Biochemist: The target is a BrnT family toxin from Aurantimonadaceae: MGGGVSFEWDPAKAEANIASGRPPFTDVHRFDFATAAIFRDERRNYGEVRKIAIGIIGERHHVLVYTERAGRVRVISLRKANQREVDIHDRYTESVRKDRRDR

The starting binder is a nanobody: EVQLVESGGGLVQPGGSLRLSCAASGFPIRKEDMSWVRQAPGKGLEWIGRINFLGLTLYNPSLKSLVTISRDNSKNTLYLQMNSLRAEDTATYYCARINLILTPSGEYLPGKDYWGQGTTVTVSS

This is the structural model for those sequences.
Amino acid sequence: MGGGVSFEWDPAKAEANIASGRPPFTDVHRFDFATAAIFRDERRNYGEVRKIAIGIIGERHHVLVYTERAGRVRVISLRKANQREVDIHDRYTESVRKDRRDR
Amino acid sequence: EVQLVESGGGLVQPGGSLRLSCAASGFPIRKEDMSWVRQAPGKGLEWIGRINFLGLTLYNPSLKSLVTISRDNSKNTLYLQMNSLRAEDTATYYCARINLILTPSGEYLPGKDYWGQGTTVTVSS
Repeated sequence: MGGGVSFEWDPAKAEANIASGRPPFTDVHRFDFATAAIFRDERRNYGEVRKIAIGIIGERHHVLVYTERAGRVRVISLRKANQREVDIHDRYTESVRKDRRDR
Repeated sequence: EVQLVESGGGLVQPGGSLRLSCAASGFPIRKEDMSWVRQAPGKGLEWIGRINFLGLTLYNPSLKSLVTISRDNSKNTLYLQMNSLRAEDTATYYCARINLILTPSGEYLPGKDYWGQGTTVTVSS
């Protein structure tokens, strides 16, 4: 559910995303942040905190890469999730609902 | 340094209500996913719910009707409101910053977690 979330993006990146066969960035308005699995992206030093959210748009898992700027979500890329990422989302949801036992 | 300090615990009668606080320092809570977790005597940890960096909540389905998580970003404080308390809600209640990361090698893994020392709630006549 994206209600109350402000989005922004670079139009050139939005065009590139579509050109690569991926969903339009406007689909992020339907992204369910409430149940999303959100990871800090440490693959590179981006000079800013990047996040990766695995979550649902309609009936399909998607992967959303973004940053936060002044309380807005700046979209960097959006694509459909592969099966590994679906499995990770399922594990994240189960882990969030279950106790952590190491103390 | 990151610190989380819970408060507001104590003795409460069945059917009562209680609001717990978690004062955070060393980071702004508005930028993080924050969780409440509890541990009843002799039991494992039970996840209560979380509020993500956008202010959206997700709850343990078995507790959803009893609890509300909120925050006050200006006070850097997380809250847990509990209602209609029962004896089985007796527990130590912790707030936590539970991190997930995508590593340089492409792995989705837990990062470093930060936990408070907990505040004890006792529900008894």

Where do they meet?

Structural biologist: All structures and binding effects here are computed, not measured. The binder's CDR3 pairs backbones with the target at Arg40 and Glu42, while CDR2 covers a hydrophobic target patch around Val5, Phe33, Ile38 and Tyr66. The framework meets the target's C-terminal helix.

Biochemist: Each step edits the running best. What comes of isoleucine 101 to tyrosine, leucine 102 to tyrosine and proline 104 to glycine in CDR3?

Structural biologist: Predicted binding is reduced, so the start stays. Both tyrosines preserve the old contacts, but glycine gives up proline's packing against target Glu42 and may loosen the loop.

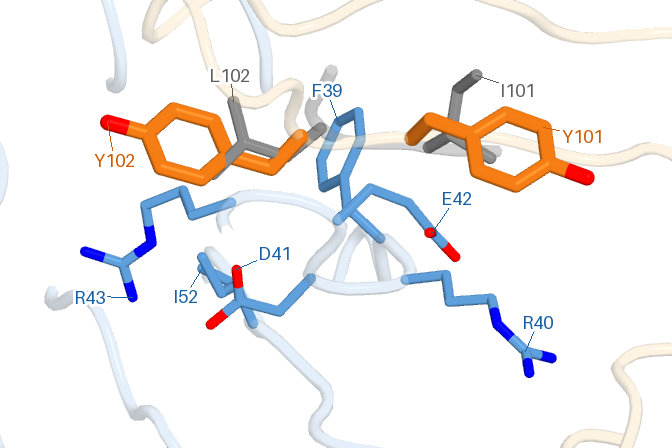
Isoleucine 101 and leucine 102 to tyrosine, old side chains gray and new orange, with target Arg40, Glu42 and Arg43 in blue. Each close-up shows one of several predicted models, with close polar atoms joined by dashes; a bond that most other predictions lack is treated as absent in the text.

Biochemist: And phenylalanine 53 to aspartate with leucine 54 to phenylalanine, in CDR2?

Structural biologist: The pair ranks better and becomes the running best. Asp53 forms a salt bridge with target Lys51. Phe54 keeps leucine's contacts, takes over target Ile38 and Tyr66 from the former Phe53, and adds Val73. One ring apparently covers the patch, freeing its neighbor for charge pairing.

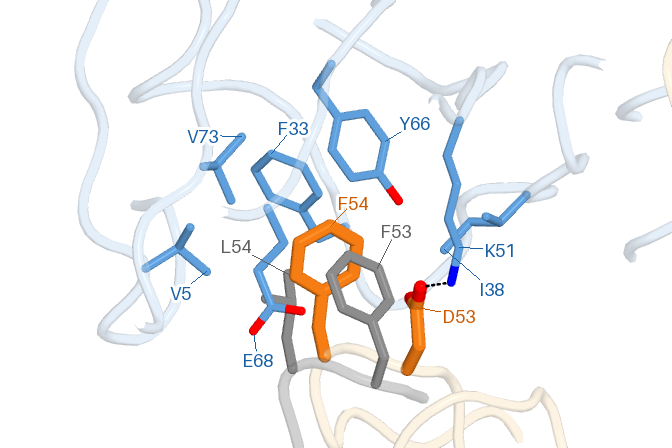
Phenylalanine 53 to aspartate and leucine 54 to phenylalanine, with target Phe33, Lys51 and Tyr66.

Biochemist: Arginine 50 to methionine, in CDR2, with leucine 102 to alanine?

Structural biologist: A large predicted loss. Methionine cannot replace arginine's hydrogen bonds to target Tyr92 and the Ala34 and Ala36 backbone. Ala102 maintains backbone pairing but no longer reaches target Ile52.

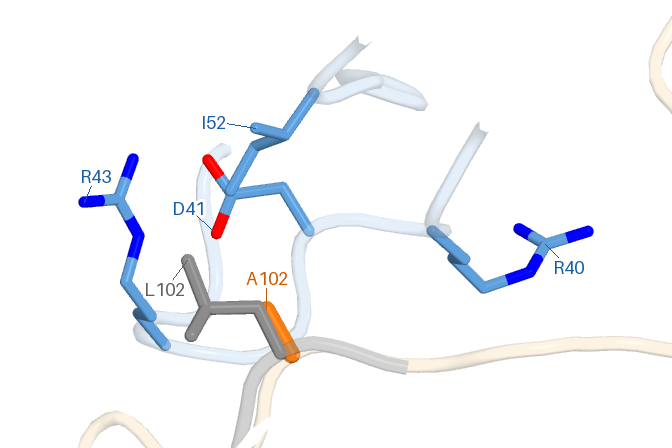
Leucine 102 to alanine, with target Arg40, Arg43 and Ile52.

Biochemist: What about aspartate 53 to lysine and isoleucine 98 to leucine?

Structural biologist: That ranks far worse. The salt bridge to target Lys51 disappears and the binder shifts, plausibly through charge repulsion. Leu98 in CDR3 only grazes target Arg40.

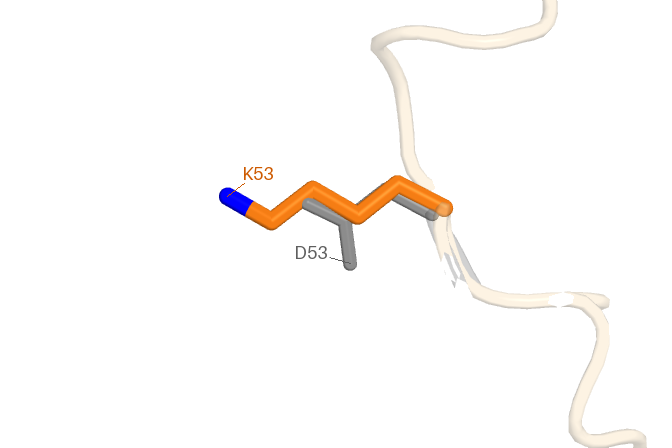
Aspartate 53 to lysine, with the old binder overlaid on the new pose.

Biochemist: Phenylalanine 54 to tyrosine with isoleucine 101 to proline?

Structural biologist: Predicted binding is sharply reduced, with no reliable placement to interpret. A hydroxyl may suit the hydrophobic patch poorly, or proline may distort CDR3's paired backbone.

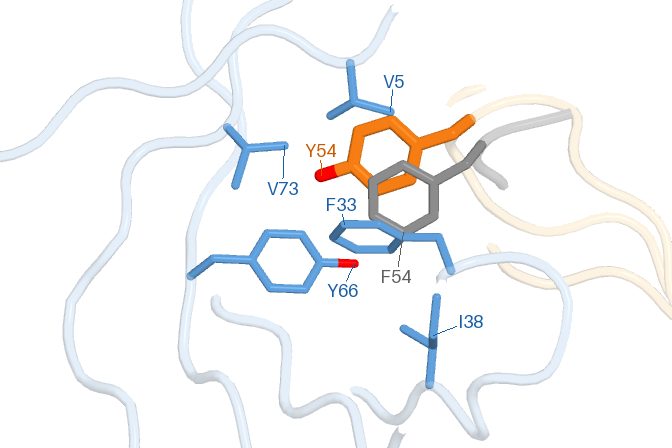
Phenylalanine 54 to tyrosine, with target Val5, Phe33 and Tyr66.

Biochemist: Leucine 100 to phenylalanine, leucine 102 to glutamate and threonine 103 to lysine?

Structural biologist: The calculation disfavors them. The binder moves, and positions 100 and 102 lose their backbone hydrogen bonds along target Arg40 and Glu42. Phe100 still rests on target Phe39, while Lys103 finds no lasting partner.

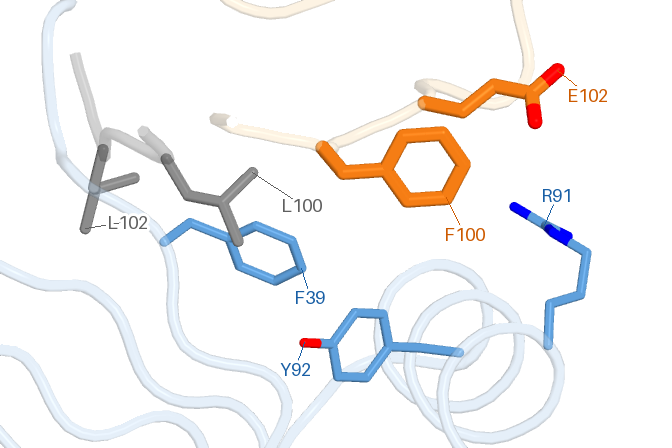
Leucine 100 to phenylalanine and leucine 102 to glutamate near target Phe39 and Arg91, the old binder overlaid on the new pose.

Biochemist: How do arginine 50 to histidine, phenylalanine 54 to valine and leucine 100 to isoleucine fare?

Structural biologist: They rank far worse, and the complex is uncertain. Shorter side chains at 50 and 54 probably sacrifice hydrogen bonding and hydrophobic coverage, but no swap can be singled out.

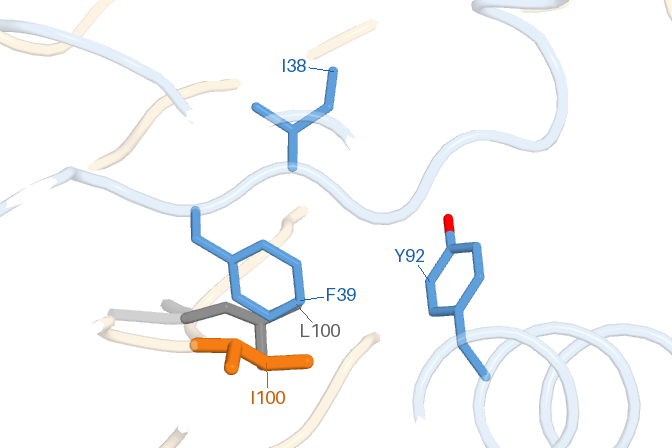
Leucine 100 to isoleucine, with target Ile38, Phe39 and Tyr92.

Biochemist: Arginine 50 to glutamine and glycine 111 to glutamine?

Structural biologist: Predicted binding is greatly reduced, again without a dependable pose. Losing arginine's hydrogen bonds could be responsible, though Gly111, which has no stable target contact, might help shape CDR3.

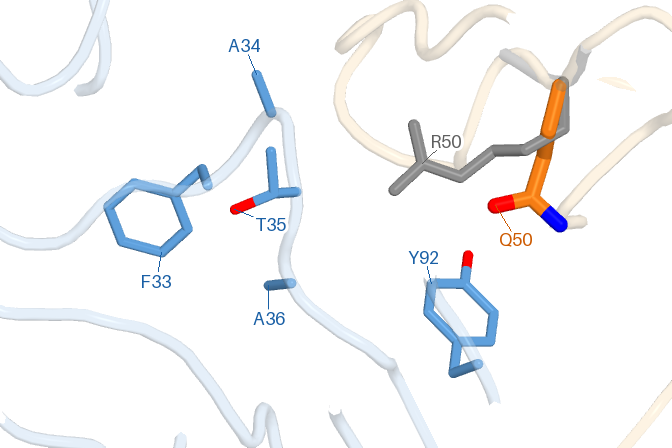
Arginine 50 to glutamine, overlaid on the earlier pose near target Ala34, Ala36 and Tyr92.

Biochemist: What of leucine 100 to tyrosine with glycine 106 to aspartate?

Structural biologist: A predicted gain, and both carry forward. Tyr100 retains target Phe39 and the backbone bond to Arg40, but loses Tyr92. Where glycine merely brushes target Arg84, Asp106 makes a backbone hydrogen bond, and its negative charge should suit that neighbor.

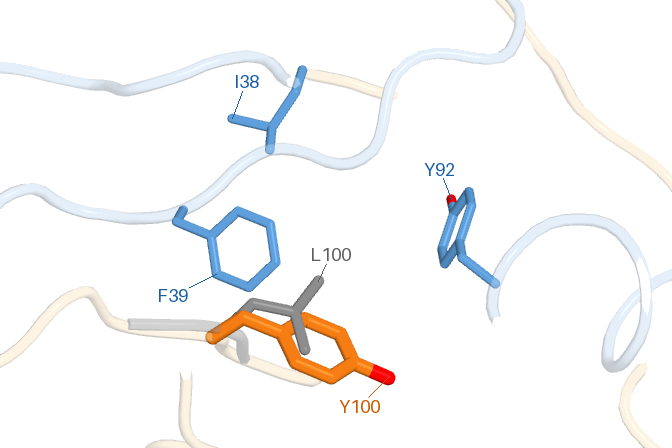
Leucine 100 to tyrosine, with target Ile38, Phe39 and Tyr92.

Biochemist: Phenylalanine 54 to leucine, leucine 56 to serine and tyrosine 100 to leucine?

Structural biologist: This ranks worse. Leu54 picks up target Glu68 but loses Val5 and Ile38, and Ser56 loses target Met1. Leu100 regains target Tyr92, so thinner CDR2 packing seems the likelier cost.

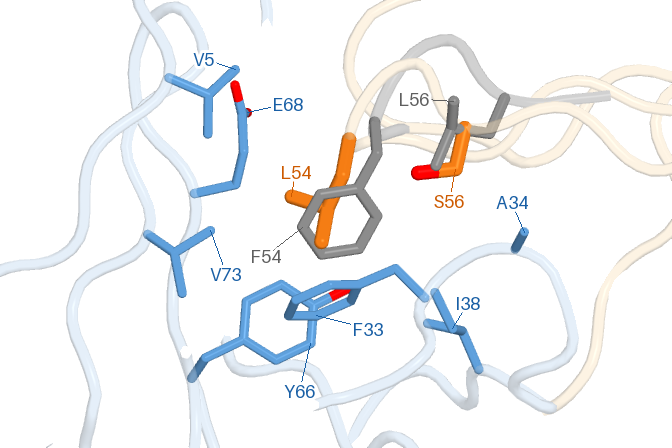
Phenylalanine 54 to leucine and leucine 56 to serine, with target Val5, Phe33 and Ile38.

Biochemist: Glutamate 32 to aspartate in CDR1, with asparagine 52 to tyrosine and proline 110 to glutamate?

Structural biologist: Predicted binding is essentially unchanged, so the running best stays. Asp32 preserves the salt bridge to target Arg40, and Glu110 adds one to target Arg101. Tyr52 loses asparagine's hydrogen bond to the target's Phe33 backbone. The binder shifts, and gains and losses may cancel.

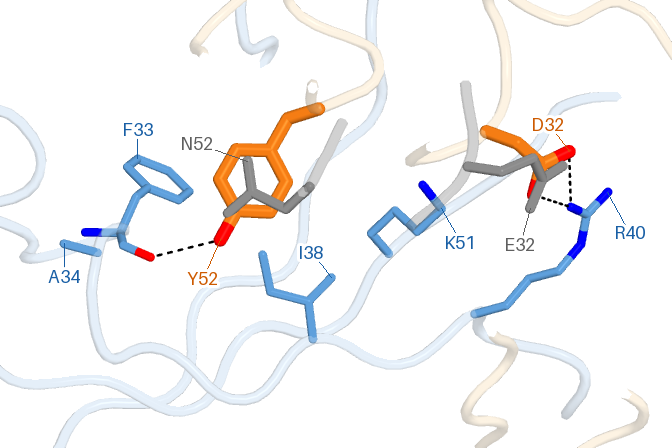
Asparagine 52 to tyrosine and glutamate 32 to aspartate, with target Phe33, Ile38 and Arg40.

Biochemist: Arginine 50 to lysine with tyrosine 59 to valine?

Structural biologist: Strongly disfavored by the calculation. Lysine keeps the charge and the bond to target Tyr92, but not those to Ala34 and Ala36, suggesting that arginine's multiple hydrogen-bond donors matter. Val59 also loses a glancing contact with target Val96.

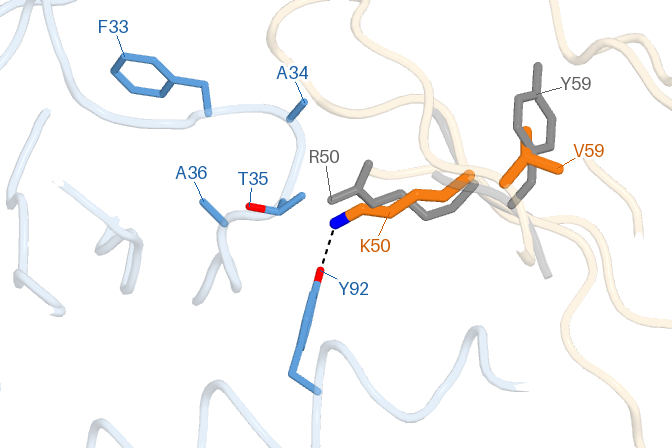
Arginine 50 to lysine and tyrosine 59 to valine, with target Ala34, Ala36 and Tyr92.

Biochemist: And asparagine 52 to tyrosine, tyrosine 100 to leucine and isoleucine 101 to valine?

Structural biologist: Predicted binding is improved, giving a new running best. Leu100 recovers target Tyr92, Tyr52 lies against target Ile38, and Val101 keeps target Glu42. The binder shifts, pairing its Asp33 with target Lys51, although its Arg50 releases target Ala34. Tyr52 and Leu100 each appear in earlier steps without a gain, so context probably matters.

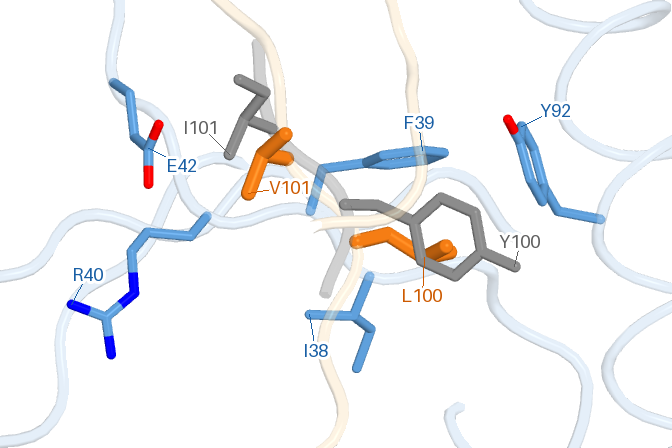
Tyrosine 100 to leucine and isoleucine 101 to valine, with target Phe39, Glu42 and Tyr92.

Biochemist: Aspartate 33 to glutamate, in CDR1, and tyrosine 52 to tryptophan?

Structural biologist: A steep predicted loss. Trp52 adds contact with target Phe33, but the pose changes and Glu33 lacks the salt bridge to target Lys51. Either larger side chain might upset the fit.

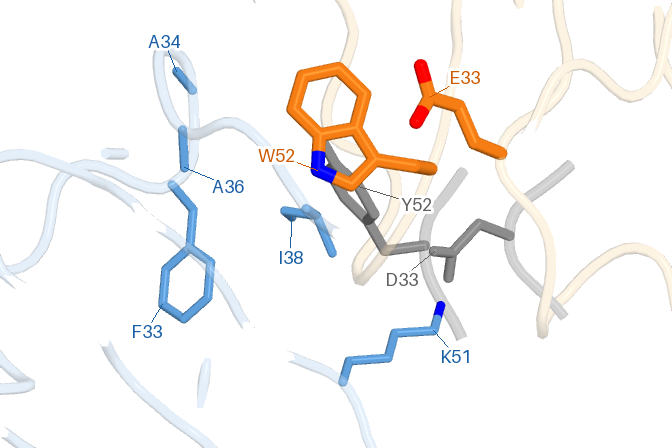
Aspartate 33 to glutamate and tyrosine 52 to tryptophan, with target Phe33, Ile38 and Lys51.

Biochemist: Phenylalanine 54 to leucine with aspartate 106 to glycine?

Structural biologist: These rank far worse. In an altered pose, Leu54 leaves the hydrophobic patch for target Glu68. Gly106 forfeits both the hydrogen bond and the salt bridge that aspartate now makes with target Arg84.

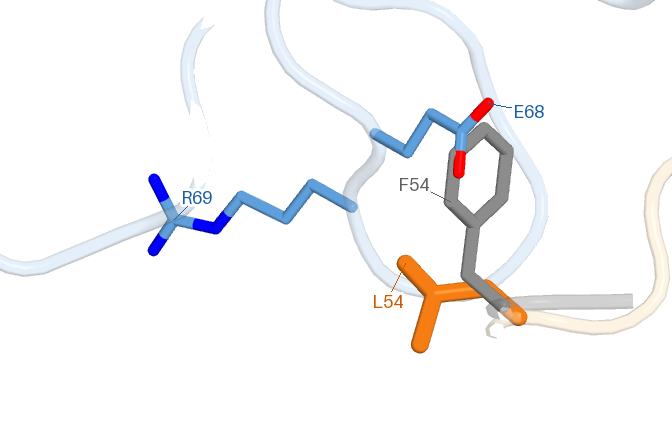
Phenylalanine 54 to leucine near target Glu68 and Arg69, the old binder overlaid on the new pose.

Biochemist: Leucine 102 to glutamate and proline 110 to phenylalanine?

Structural biologist: Predicted binding is much reduced, and the placement is too uncertain to read contacts. Glutamate may be a poor substitute for leucine's packing against target Arg43, and removing proline could reshape CDR3.

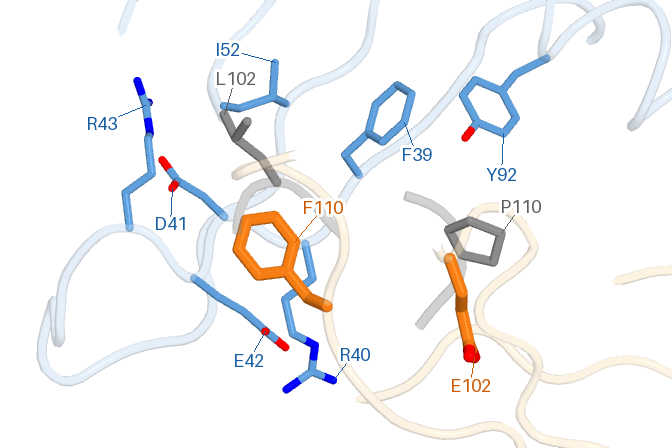
Leucine 102 to glutamate and proline 110 to phenylalanine, overlaid on the earlier pose near target Arg43 and Tyr92.

Biochemist: Threonine 103 to isoleucine with leucine 109 to tyrosine?

Structural biologist: A predicted loss. Before and after, these positions only skim target Arg43 and Tyr92, respectively. Binder Tyr108 trades target Arg84 for Ile54, but the contacts offer no clear explanation.

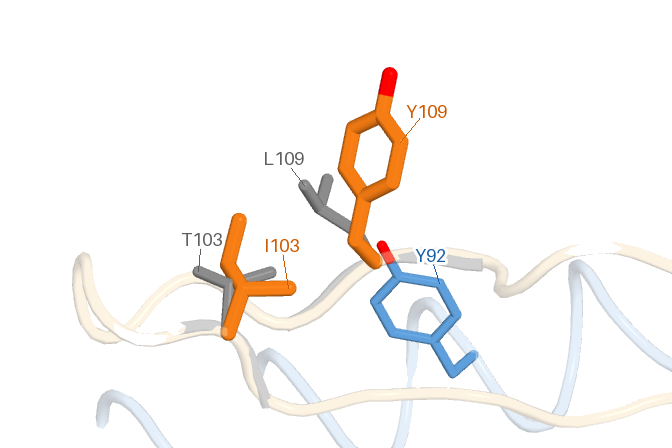
Threonine 103 to isoleucine and leucine 109 to tyrosine, with target Tyr92.

Biochemist: Leucine 100 to asparagine, leucine 102 to serine and tyrosine 108 to phenylalanine?

Structural biologist: The calculation heavily disfavors them and yields no trustworthy pose. Small polar residues probably cannot reproduce the leucines' packing against target Phe39, Tyr92 and Arg43, though the lost hydroxyl at 108 may contribute.

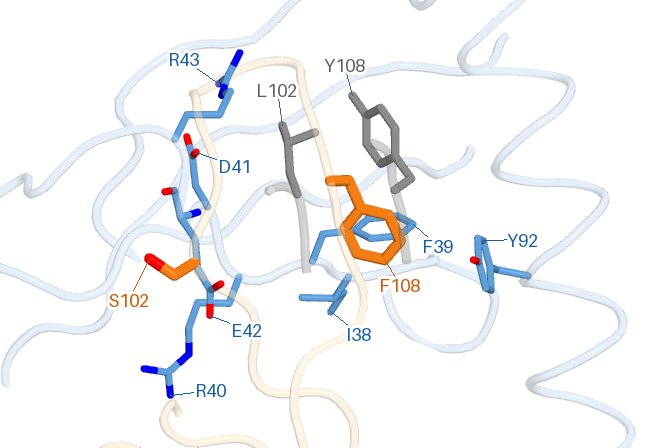
Leucine 102 to serine and tyrosine 108 to phenylalanine, overlaid on the earlier pose near target Phe39, Arg43 and Tyr92.

Biochemist: Which design is best overall?

Structural biologist: The one carrying Tyr52, Asp53, Phe54, Val101 and Asp106, which ranks far better than the start and has a confidently predicted interface: EVQLVESGGGLVQPGGSLRLSCAASGFPIRKEDMSWVRQAPGKGLEWIGRIYDFGLTLYNPSLKSLVTISRDNSKNTLYLQMNSLRAEDTATYYCARINLVLTPSDEYLPGKDYWGQGTTVTVSS

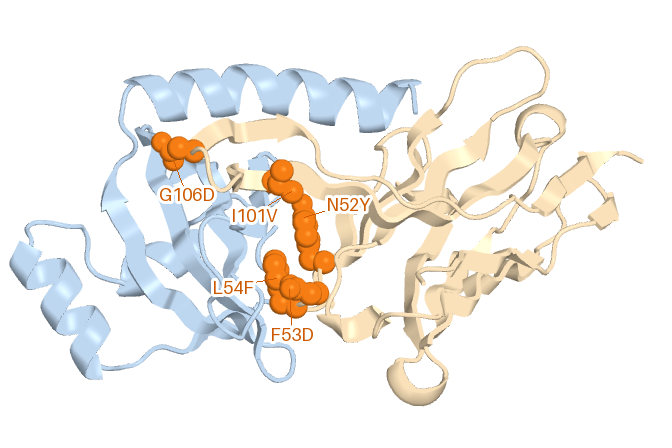
The final complex, target pale blue and binder pale orange, with side chains that differ from the start as orange spheres.

Biochemist: So what does this target want from a binder?

Structural biologist: The predictions favor phenylalanine at binder position 54, covering target Val5, Phe33, Tyr66 and Val73. They favor a CDR3 whose backbone pairs with target Arg40 and Glu42, supported by leucine at 102, leucine or tyrosine at 100, and Tyr108 against target Phe39 and Ile88. Acidic binder residues meet the target's basic ones: Glu32 with Arg40, Asp33 and Asp53 with Lys51, and Asp106 with Arg84.

They disfavor designs with a smaller residue at 54, lysine at 53, proline at 101, small or charged residues at 102, or joint enlargement of Asp33 and Tyr52. Every design replacing Arg50 also ranks far worse, although its hydrogen bonds belong to the earlier pose. Because the swaps come in groups, each single-position preference remains an inference.